The binder, a nanobody, covers a patch of a DUF2750 domain-containing protein from Pseudomonadota, where an exposed β-strand edge runs between an acidic loop and a partly hydrophobic helix face. Every structure and outcome described here is computed, and none comes from a measurement.

The target sequence is: MSNSLSPKEINDVLALDADDRYDYLVAQVVQQKKIWSLHSERGWVMVSTDQEECLPIWPDEAFATPWITEDWSDCKPVAIKLEDWIKRWLPGMQGDGIAIAVFPGNGEDGMVVDPEELRASLVEAMTAG

The starting nanobody, numbered sequentially rather than by an antibody scheme, is: EVQLQASGGGLVQAGGSLRLSCAASGSFLSILIAAWYRQSPGKERELVAKSRYGIKTYADSVKGRFTISNDAAKNTVDLQMNSLKPEDTAVYYCNAVVTIEFSFGEFLISVWGQGTQVTVSS

Co-folded model of the target and the binder:
């Protein structure tokens, strides 16, 4: 299953600001039942801000793929099922103090949120529909 | 938290040698990738030497003169610089990709050290 995004669609989504990319990601994750991040054979890739380490997430493989360069060249996009994300990932990351960078793009960090904040957004979107 | 501390810079005559050291400290399991970069005024930062999973690569301008090495007992990544030339003058930065263990799993982060100045006089 893949709804391949056209180059124009990709560029239009990447032109959104961080707040709009957050909303886009929440909608896509609820619809597609998956979240994407990057994994090497040695573990999950984290990004740093000046103040915290974050797990980056994307709504589609196409948005994660450009990040596979340089030191991350042996990584690949890996989908996480939404059920597993809510039941296991978010509580685990909350317990470990891992923040989430939602949809980084175009040299910008995405919104950085704690796992419970993202969980609330996802649950709200799942019940509103 | 993981920190890198670069040291060993200084003033040296052309043809001389220096050894830079990058010491990693904090809670981490291992260093997977280690690199030295340099930046001269008005230029972009350039890769000098990298050890990626033990495979070493060098910029053409330093091959045969510079050697990157690891000391796992000291958690250091060193750059031995021989036959130095005035064009090697730059601020040198170390970078490492390390593994960290959280209760949920293993994660990779990239960490940068502060620069150390190398000045080679003619």
């Amino acid at each position: 299953m893949s709804n391949s995004l056209s180059p124009k669609e990709i560029n239009d989504v990447l032109a959104l600001d961080a707040d709009d990319r957050y909303d886009y990601l929440v909608a896509q994750v609820v619809q597609q039942k998956k979240i994407w991040s990057l994994h090497s054979e040695r573990g999950w890739v984290m990004v740093s801000t000046d103040q915290e380490e974050c797990l980056p997430i994307w709504p589609d493989e196409a948005f994660a793929t450009p990040w596979i360069t340089e030191d991350w060249s042996d990584c690949k996009p890996v989908a996480i099922k939404l059920e597993d994300w809510i039941k296991r990932w978010l509580p685990g990351m909350q317990g470990d103090g891992i923040a989430i960078a939602v949809f980084p793009g175009n040299g910008e960090d995405g919104m950085v949120v704690d796992p419970e904040e993202l969980r609330a957004s996802l649950v709200e979107a799942m019940t509103a529909g | 938290e993981v920190q890198l501390q670069a040291s060993g810079g200084g003033l040296v005559q052309a043809g001389g040698s220096l050894r830079l050291s990058c010491a990693a400290s904090g809670s981490f399991l291992s260093i997977l990738i280690a690199a030295w970069y340099r930046q001269s005024p008005g230029k972009e930062r350039e890769l000098v030497a990298k050890s990626r999973y033990g495979i070493k690569t060098y910029a053409d301008s330093v091959k045969g003169r510079f050697t990157i090495s690891n000391d796992a007992a000291k958690n250091t990544v060193d750059l031995q610089m021989n036959s130095l030339k005035p064009e090697d003058t730059a601020v040198y930065y170390c970078n490492a990709v390390v593994t960290i263990e959280f209760s949920f799993g293993e994660f990779l982060i990239s960490v940068w050290g502060q620069g150390t100045q190398v000045t080679v006089s003619s």

CDR3 pairs with the target's strand through the backbone of binder residues E106 and L108, and lays F102, F104 and F107 across the strand and helix. From CDR2, K50 and R52 form salt bridges with the target's D71 and D74. This design is our initial baseline.

I109A shortens a CDR3 side chain that rests on the target's M46 and E53. Predicted binding is essentially unchanged, and the baseline stays. The alanine only grazes E53, and binder L108 loses touch with target G43, so these contacts seem to contribute little.

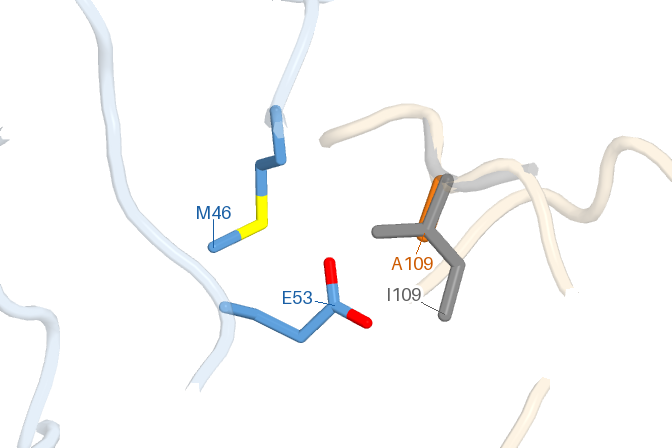
I109A beside target M46 and E53, with the old side chain in gray, the new one in orange and target residues in blue. Only one of the repeated predictions is pictured each time, with dashes for its possible hydrogen bonds; only those that persist from model to model count as bonds in the text.

In CDR2, Y53Q replaces a tyrosine that hydrogen-bonds to target D74. The mutation is predicted to be neutral and is not kept. Glutamine finds no lasting partner, but the bond is probably dispensable because binder R52 also engages D74.

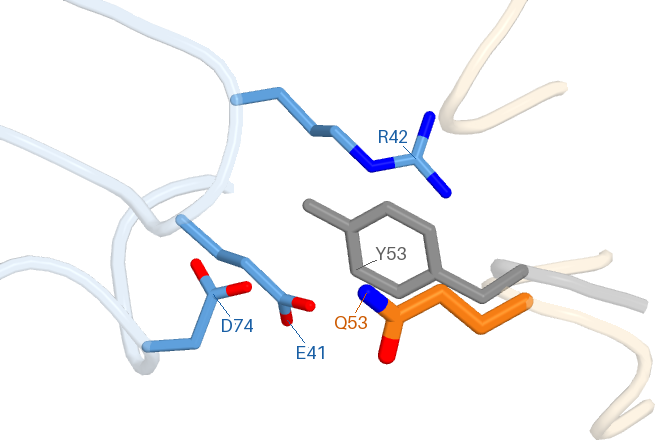
Y53Q with target E41, R42 and D74.

The next mutant combines F102Q, F107L and S110L. F102 lies against the target's M46, D96 and I98, F107 against W44, M46, L55 and I98, and S110 just brushes S48 and W72. The combination is predicted to impair binding severely. The binder can no longer be placed reliably, leaving no new contacts to interpret. Removing two rings from one hydrophobic patch is a plausible cause, though the three effects cannot be separated.

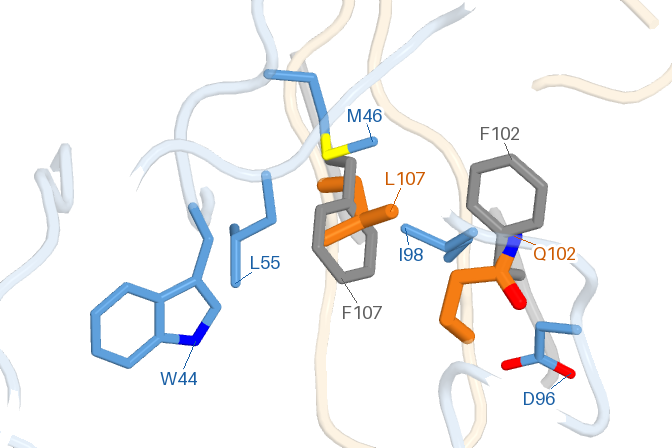
F107L and F102Q with target W44, M46, L55, D96 and I98.

L108T alters a residue whose backbone pairs with target W44 and M46 while its side chain sits against R42, G43 and W72. Predicted binding is greatly reduced. Threonine keeps the backbone bonds and the contacts with R42 and W72, losing only G43. Being shorter, polar and branched at the β-carbon, it probably fills this space less well.

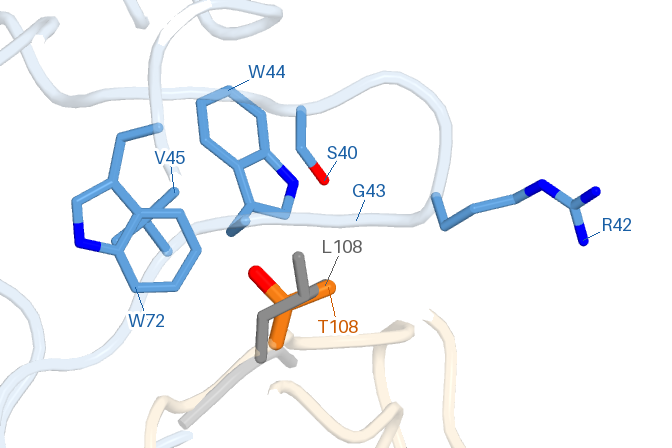
L108T among target R42, G43, W44 and W72.

R52P removes an arginine that grips the target's acidic loop, with a salt bridge to D74 and hydrogen bonds to S73 and the D71 backbone. This is expected to reduce affinity. Proline holds on to none of these partners, and the cost could come from the missing bonds, from its constraint on the CDR2 backbone, or both.

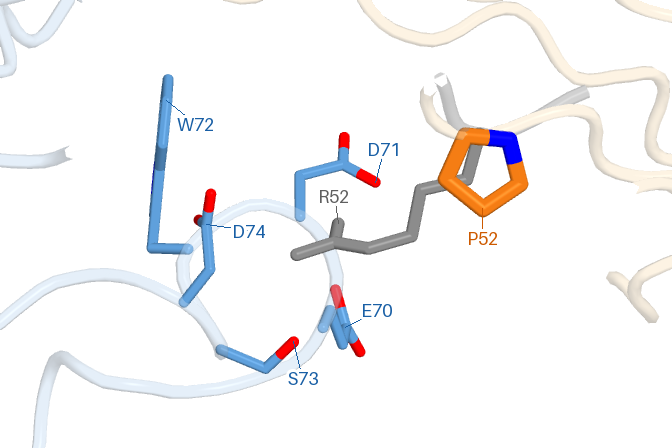
R52P beside the target loop from E70 to D74.

L32R, L108I and S110T come together. L32, in CDR1, leans on target R42, L108 sits against R42, G43 and W72, and S110 is at the fringe. The mutant is predicted to be highly damaging. R32 gains a hydrogen bond to target S40 and a salt bridge to D74, but I108 retains only W72 and the backbone pairing, and binder R52 and V97 each lose a contact with target D71. Isoleucine shares threonine's β-branch, which makes it a suspect, though its effect is not isolated.

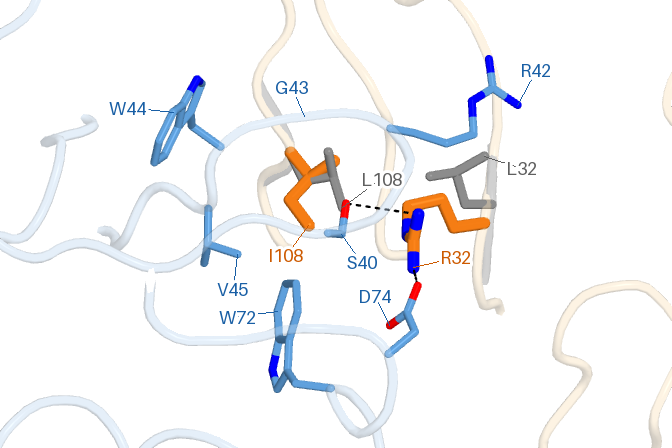
L108I and L32R with target S40, R42, G43, W72 and D74.

Another mutant carries R52S, F102M and E106F, changing the arginine on the acidic loop, the ring on target M46, D96 and I98, and a glutamate whose backbone pairs with target W44. The set is predicted to be tolerated, without displacing the baseline. S52 lets go of the loop, M102 loses M46, F106 keeps the backbone bond, and binder F107 slips off target I98. Either the arginine matters less than the proline result suggests, or another mutation offsets its loss.

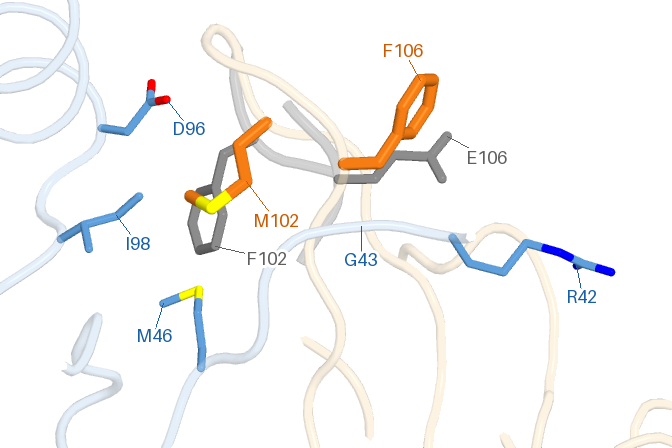
F102M and E106F with target R42, G43, M46, D96 and I98.

Y53W, F104L and F107R change three aromatics: the tyrosine bonded to target D74, a ring on the helix residues R88 and W89, and the ring over W44, M46, L55 and I98. Predicted binding is about the same, so none is carried forward. W53 moves against target R42, L104 stays on the helix but loses a backbone bond to D96, and R107 forms a salt bridge with E53 while still touching M46 and I98. Arginine's long aliphatic stem and new charge pair may partly substitute for the ring.

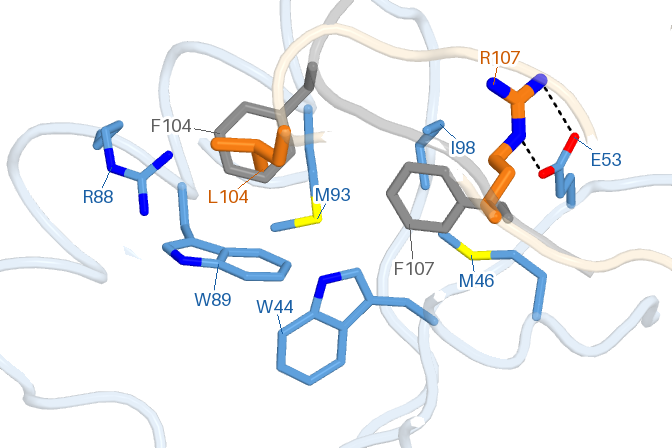
F107R and F104L with target W44, M46, E53, R88, W89 and I98.

E106L on its own replaces the glutamate whose only steady contact is its backbone bond to target W44. Predicted binding is improved, and this mutant becomes the baseline. Leucine makes the same bond, and binder F102 actually loses its contact with target M46, so the contacts do not explain the gain. Leucine may favor the extended backbone or cost less to desolvate than a carboxylate.

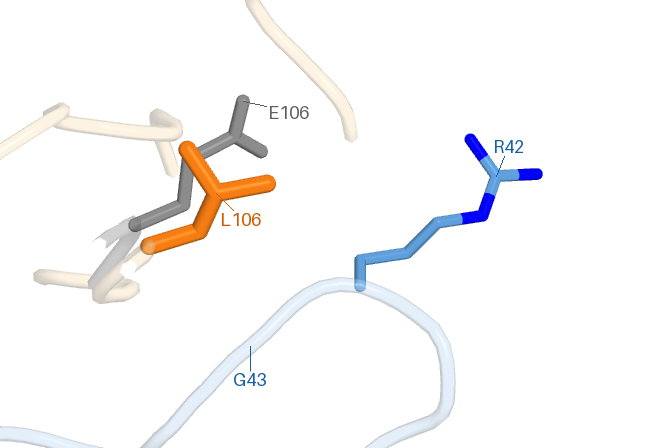
E106L near target R42 and G43.

F104L is now tried alone, in a baseline where the ring touches the target's W89, G92, M93 and I98. It is expected to enhance affinity and joins E106L in the baseline. The leucine settles against R88, W89 and G92, perhaps fitting the helix face more easily than a rigid ring. In the earlier triple mutant, its companions or the different background may have hidden this benefit.

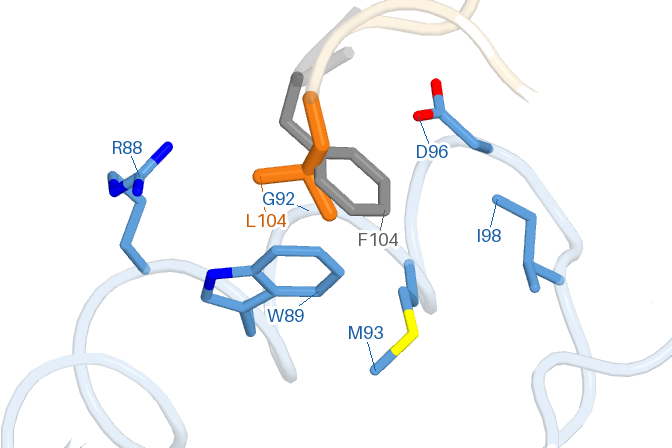
F104L with target R88, W89, G92, M93 and I98.

L32F enlarges the CDR1 side chain that leans on target R42. The mutation is predicted to be deleterious. Phenylalanine touches the same arginine, so the contacts offer no clear reason, though the ring may be an awkward fit.

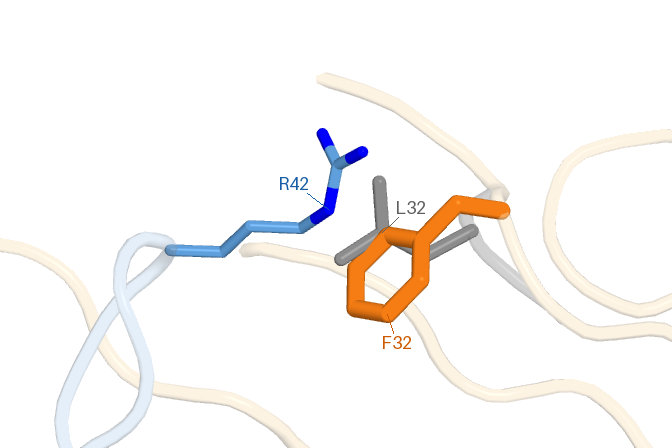
L32F beside target R42.

I55T changes a CDR2 residue with no persistent contact with the target. It is predicted to be neutral and is left behind. Threonine also stays clear of the target, which presumably explains the indifference.

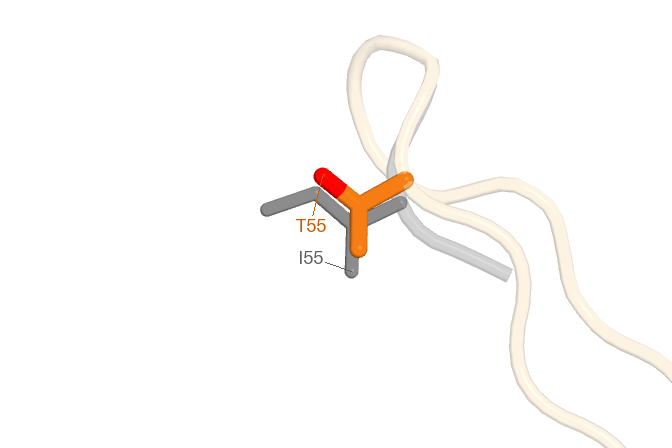
I55T, with no target residue near enough to be drawn.

L108D puts a charge where leucine rests on target R42 and W72. Predicted binding is sharply reduced. Aspartate keeps the backbone pairing and even adds a salt bridge to R42 and a hydrogen bond to S40, but it gives up W72. The new polar bonds apparently cannot repay the lost hydrophobic contact and the cost of partly burying a carboxylate.

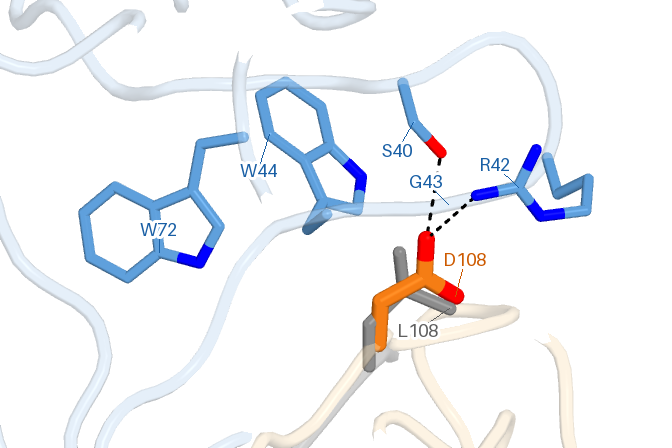
L108D among target S40, R42, W44 and W72.

L104F, L106E and L108I restore the starting residues on the helix and opposite target W44, while swapping the leucine on R42 and W72 for its isomer. This is predicted to be strongly deleterious. Contacts remain plentiful: F104 regains its backbone bond to target D96, and I108 touches R42, V45 and W72. Undoing two favorable mutations probably accounts for some of the loss, and a β-branch at 108 may add to it.

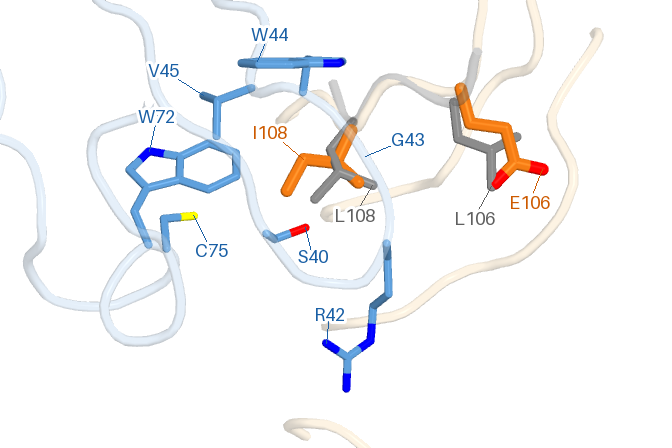
L108I and L106E with target R42, W44, V45 and W72.

T99Q, I100L and L108M all fall in CDR3. T99 grazes target R42, I100 has no stable partner, and L108 lies on R42 and W72. The combination is predicted to be advantageous, and all three enter the baseline. Q99 hydrogen-bonds to the R42 backbone, L100 lightly touches M46 and E53, and M108 adds G43 to the leucine's contacts. Elsewhere, binder R52 gains a bond to the target's E70 backbone, and L104 reaches M93. Flexible methionine and the longer reach of glutamine are both plausible contributors, but neither is tested alone.

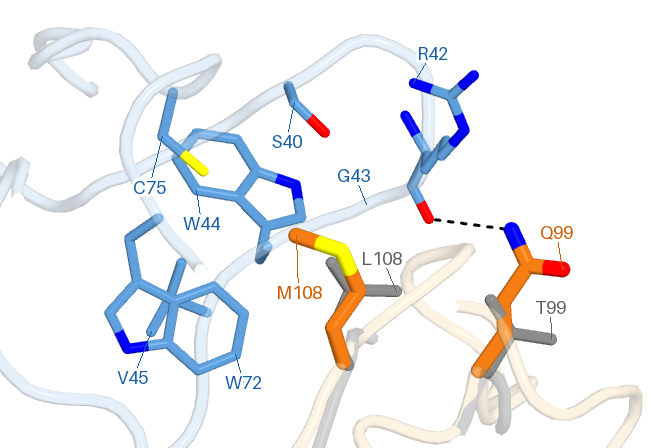
L108M and T99Q with target R42, G43, W44 and W72.

K50D, M108F and I109L change the lysine paired with target D71, the methionine on R42, G43 and W72, and the isoleucine on M46 and E53. Together they are predicted to impair binding, and the baseline stands. F108 spreads onto target W44, V45 and C75, and L109 onto V47 and S48. However, D50 makes no steady contact, and binder I33 and R52 lose contacts with the acidic loop. Repulsion from that loop may outweigh the extra packing, although crowding by F108 is also possible.

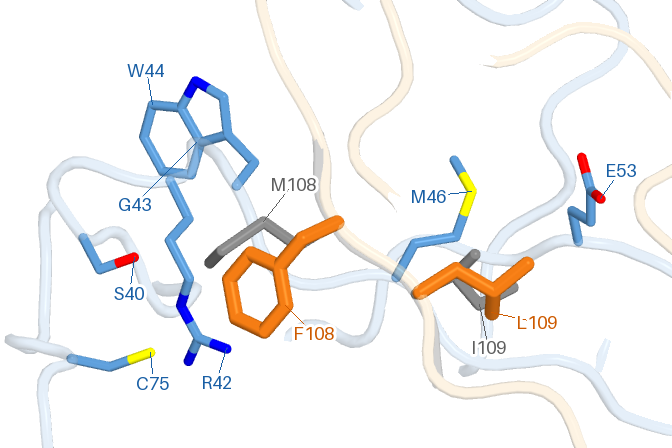
M108F and I109L with target R42, W44, M46, E53 and C75.

The best design overall carries T99Q, I100L, F104L, E106L and L108M, and its predicted binding is greatly improved over the start, with a confidently modelled interface. Its sequence is: EVQLQASGGGLVQAGGSLRLSCAASGSFLSILIAAWYRQSPGKERELVAKSRYGIKTYADSVKGRFTISNDAAKNTVDLQMNSLKPEDTAVYYCNAVVQLEFSLGLFMISVWGQGTQVTVSS

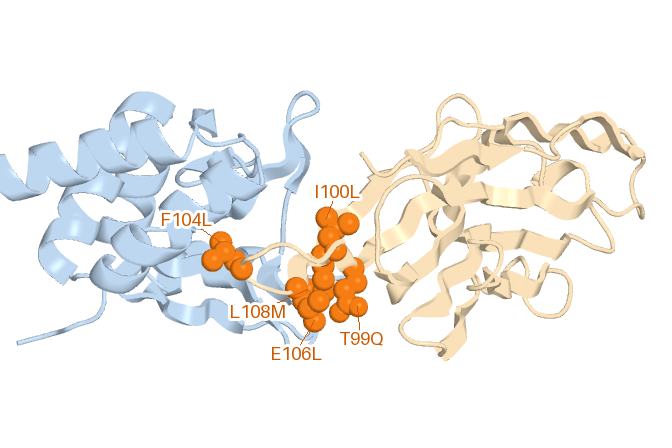
The final complex, with the target in pale blue, the binder in pale orange and the mutated side chains as orange spheres.

For this target, the predictions favor a CDR3 that pairs with the backbone of W44 and M46 through binder positions 106 and 108. Position 108 appears the most demanding, preferring leucine or methionine against target R42 and W72. Threonine and aspartate are strongly disfavored there, while isoleucine and phenylalanine appear only in combinations that fare worse. Leucine is preferred to glutamate at 106, and to phenylalanine at 104 on the helix. Glutamine at 99 can reach the target's R42 backbone and belongs to a favorable combination.

Around this core, the predictions support keeping large side chains at binder positions 102 and 107 over target M46 and I98, and leucine rather than phenylalanine at 32. Basic residues at 50 and 52 suit the acidic loop, so proline at 52 and probably an acid at 50 are best avoided. Positions 53, 55 and 109 look more forgiving. Extra salt bridges or a broader footprint do not by themselves improve predicted binding, and a well-fitting nonpolar side chain at 108 seems to count for more.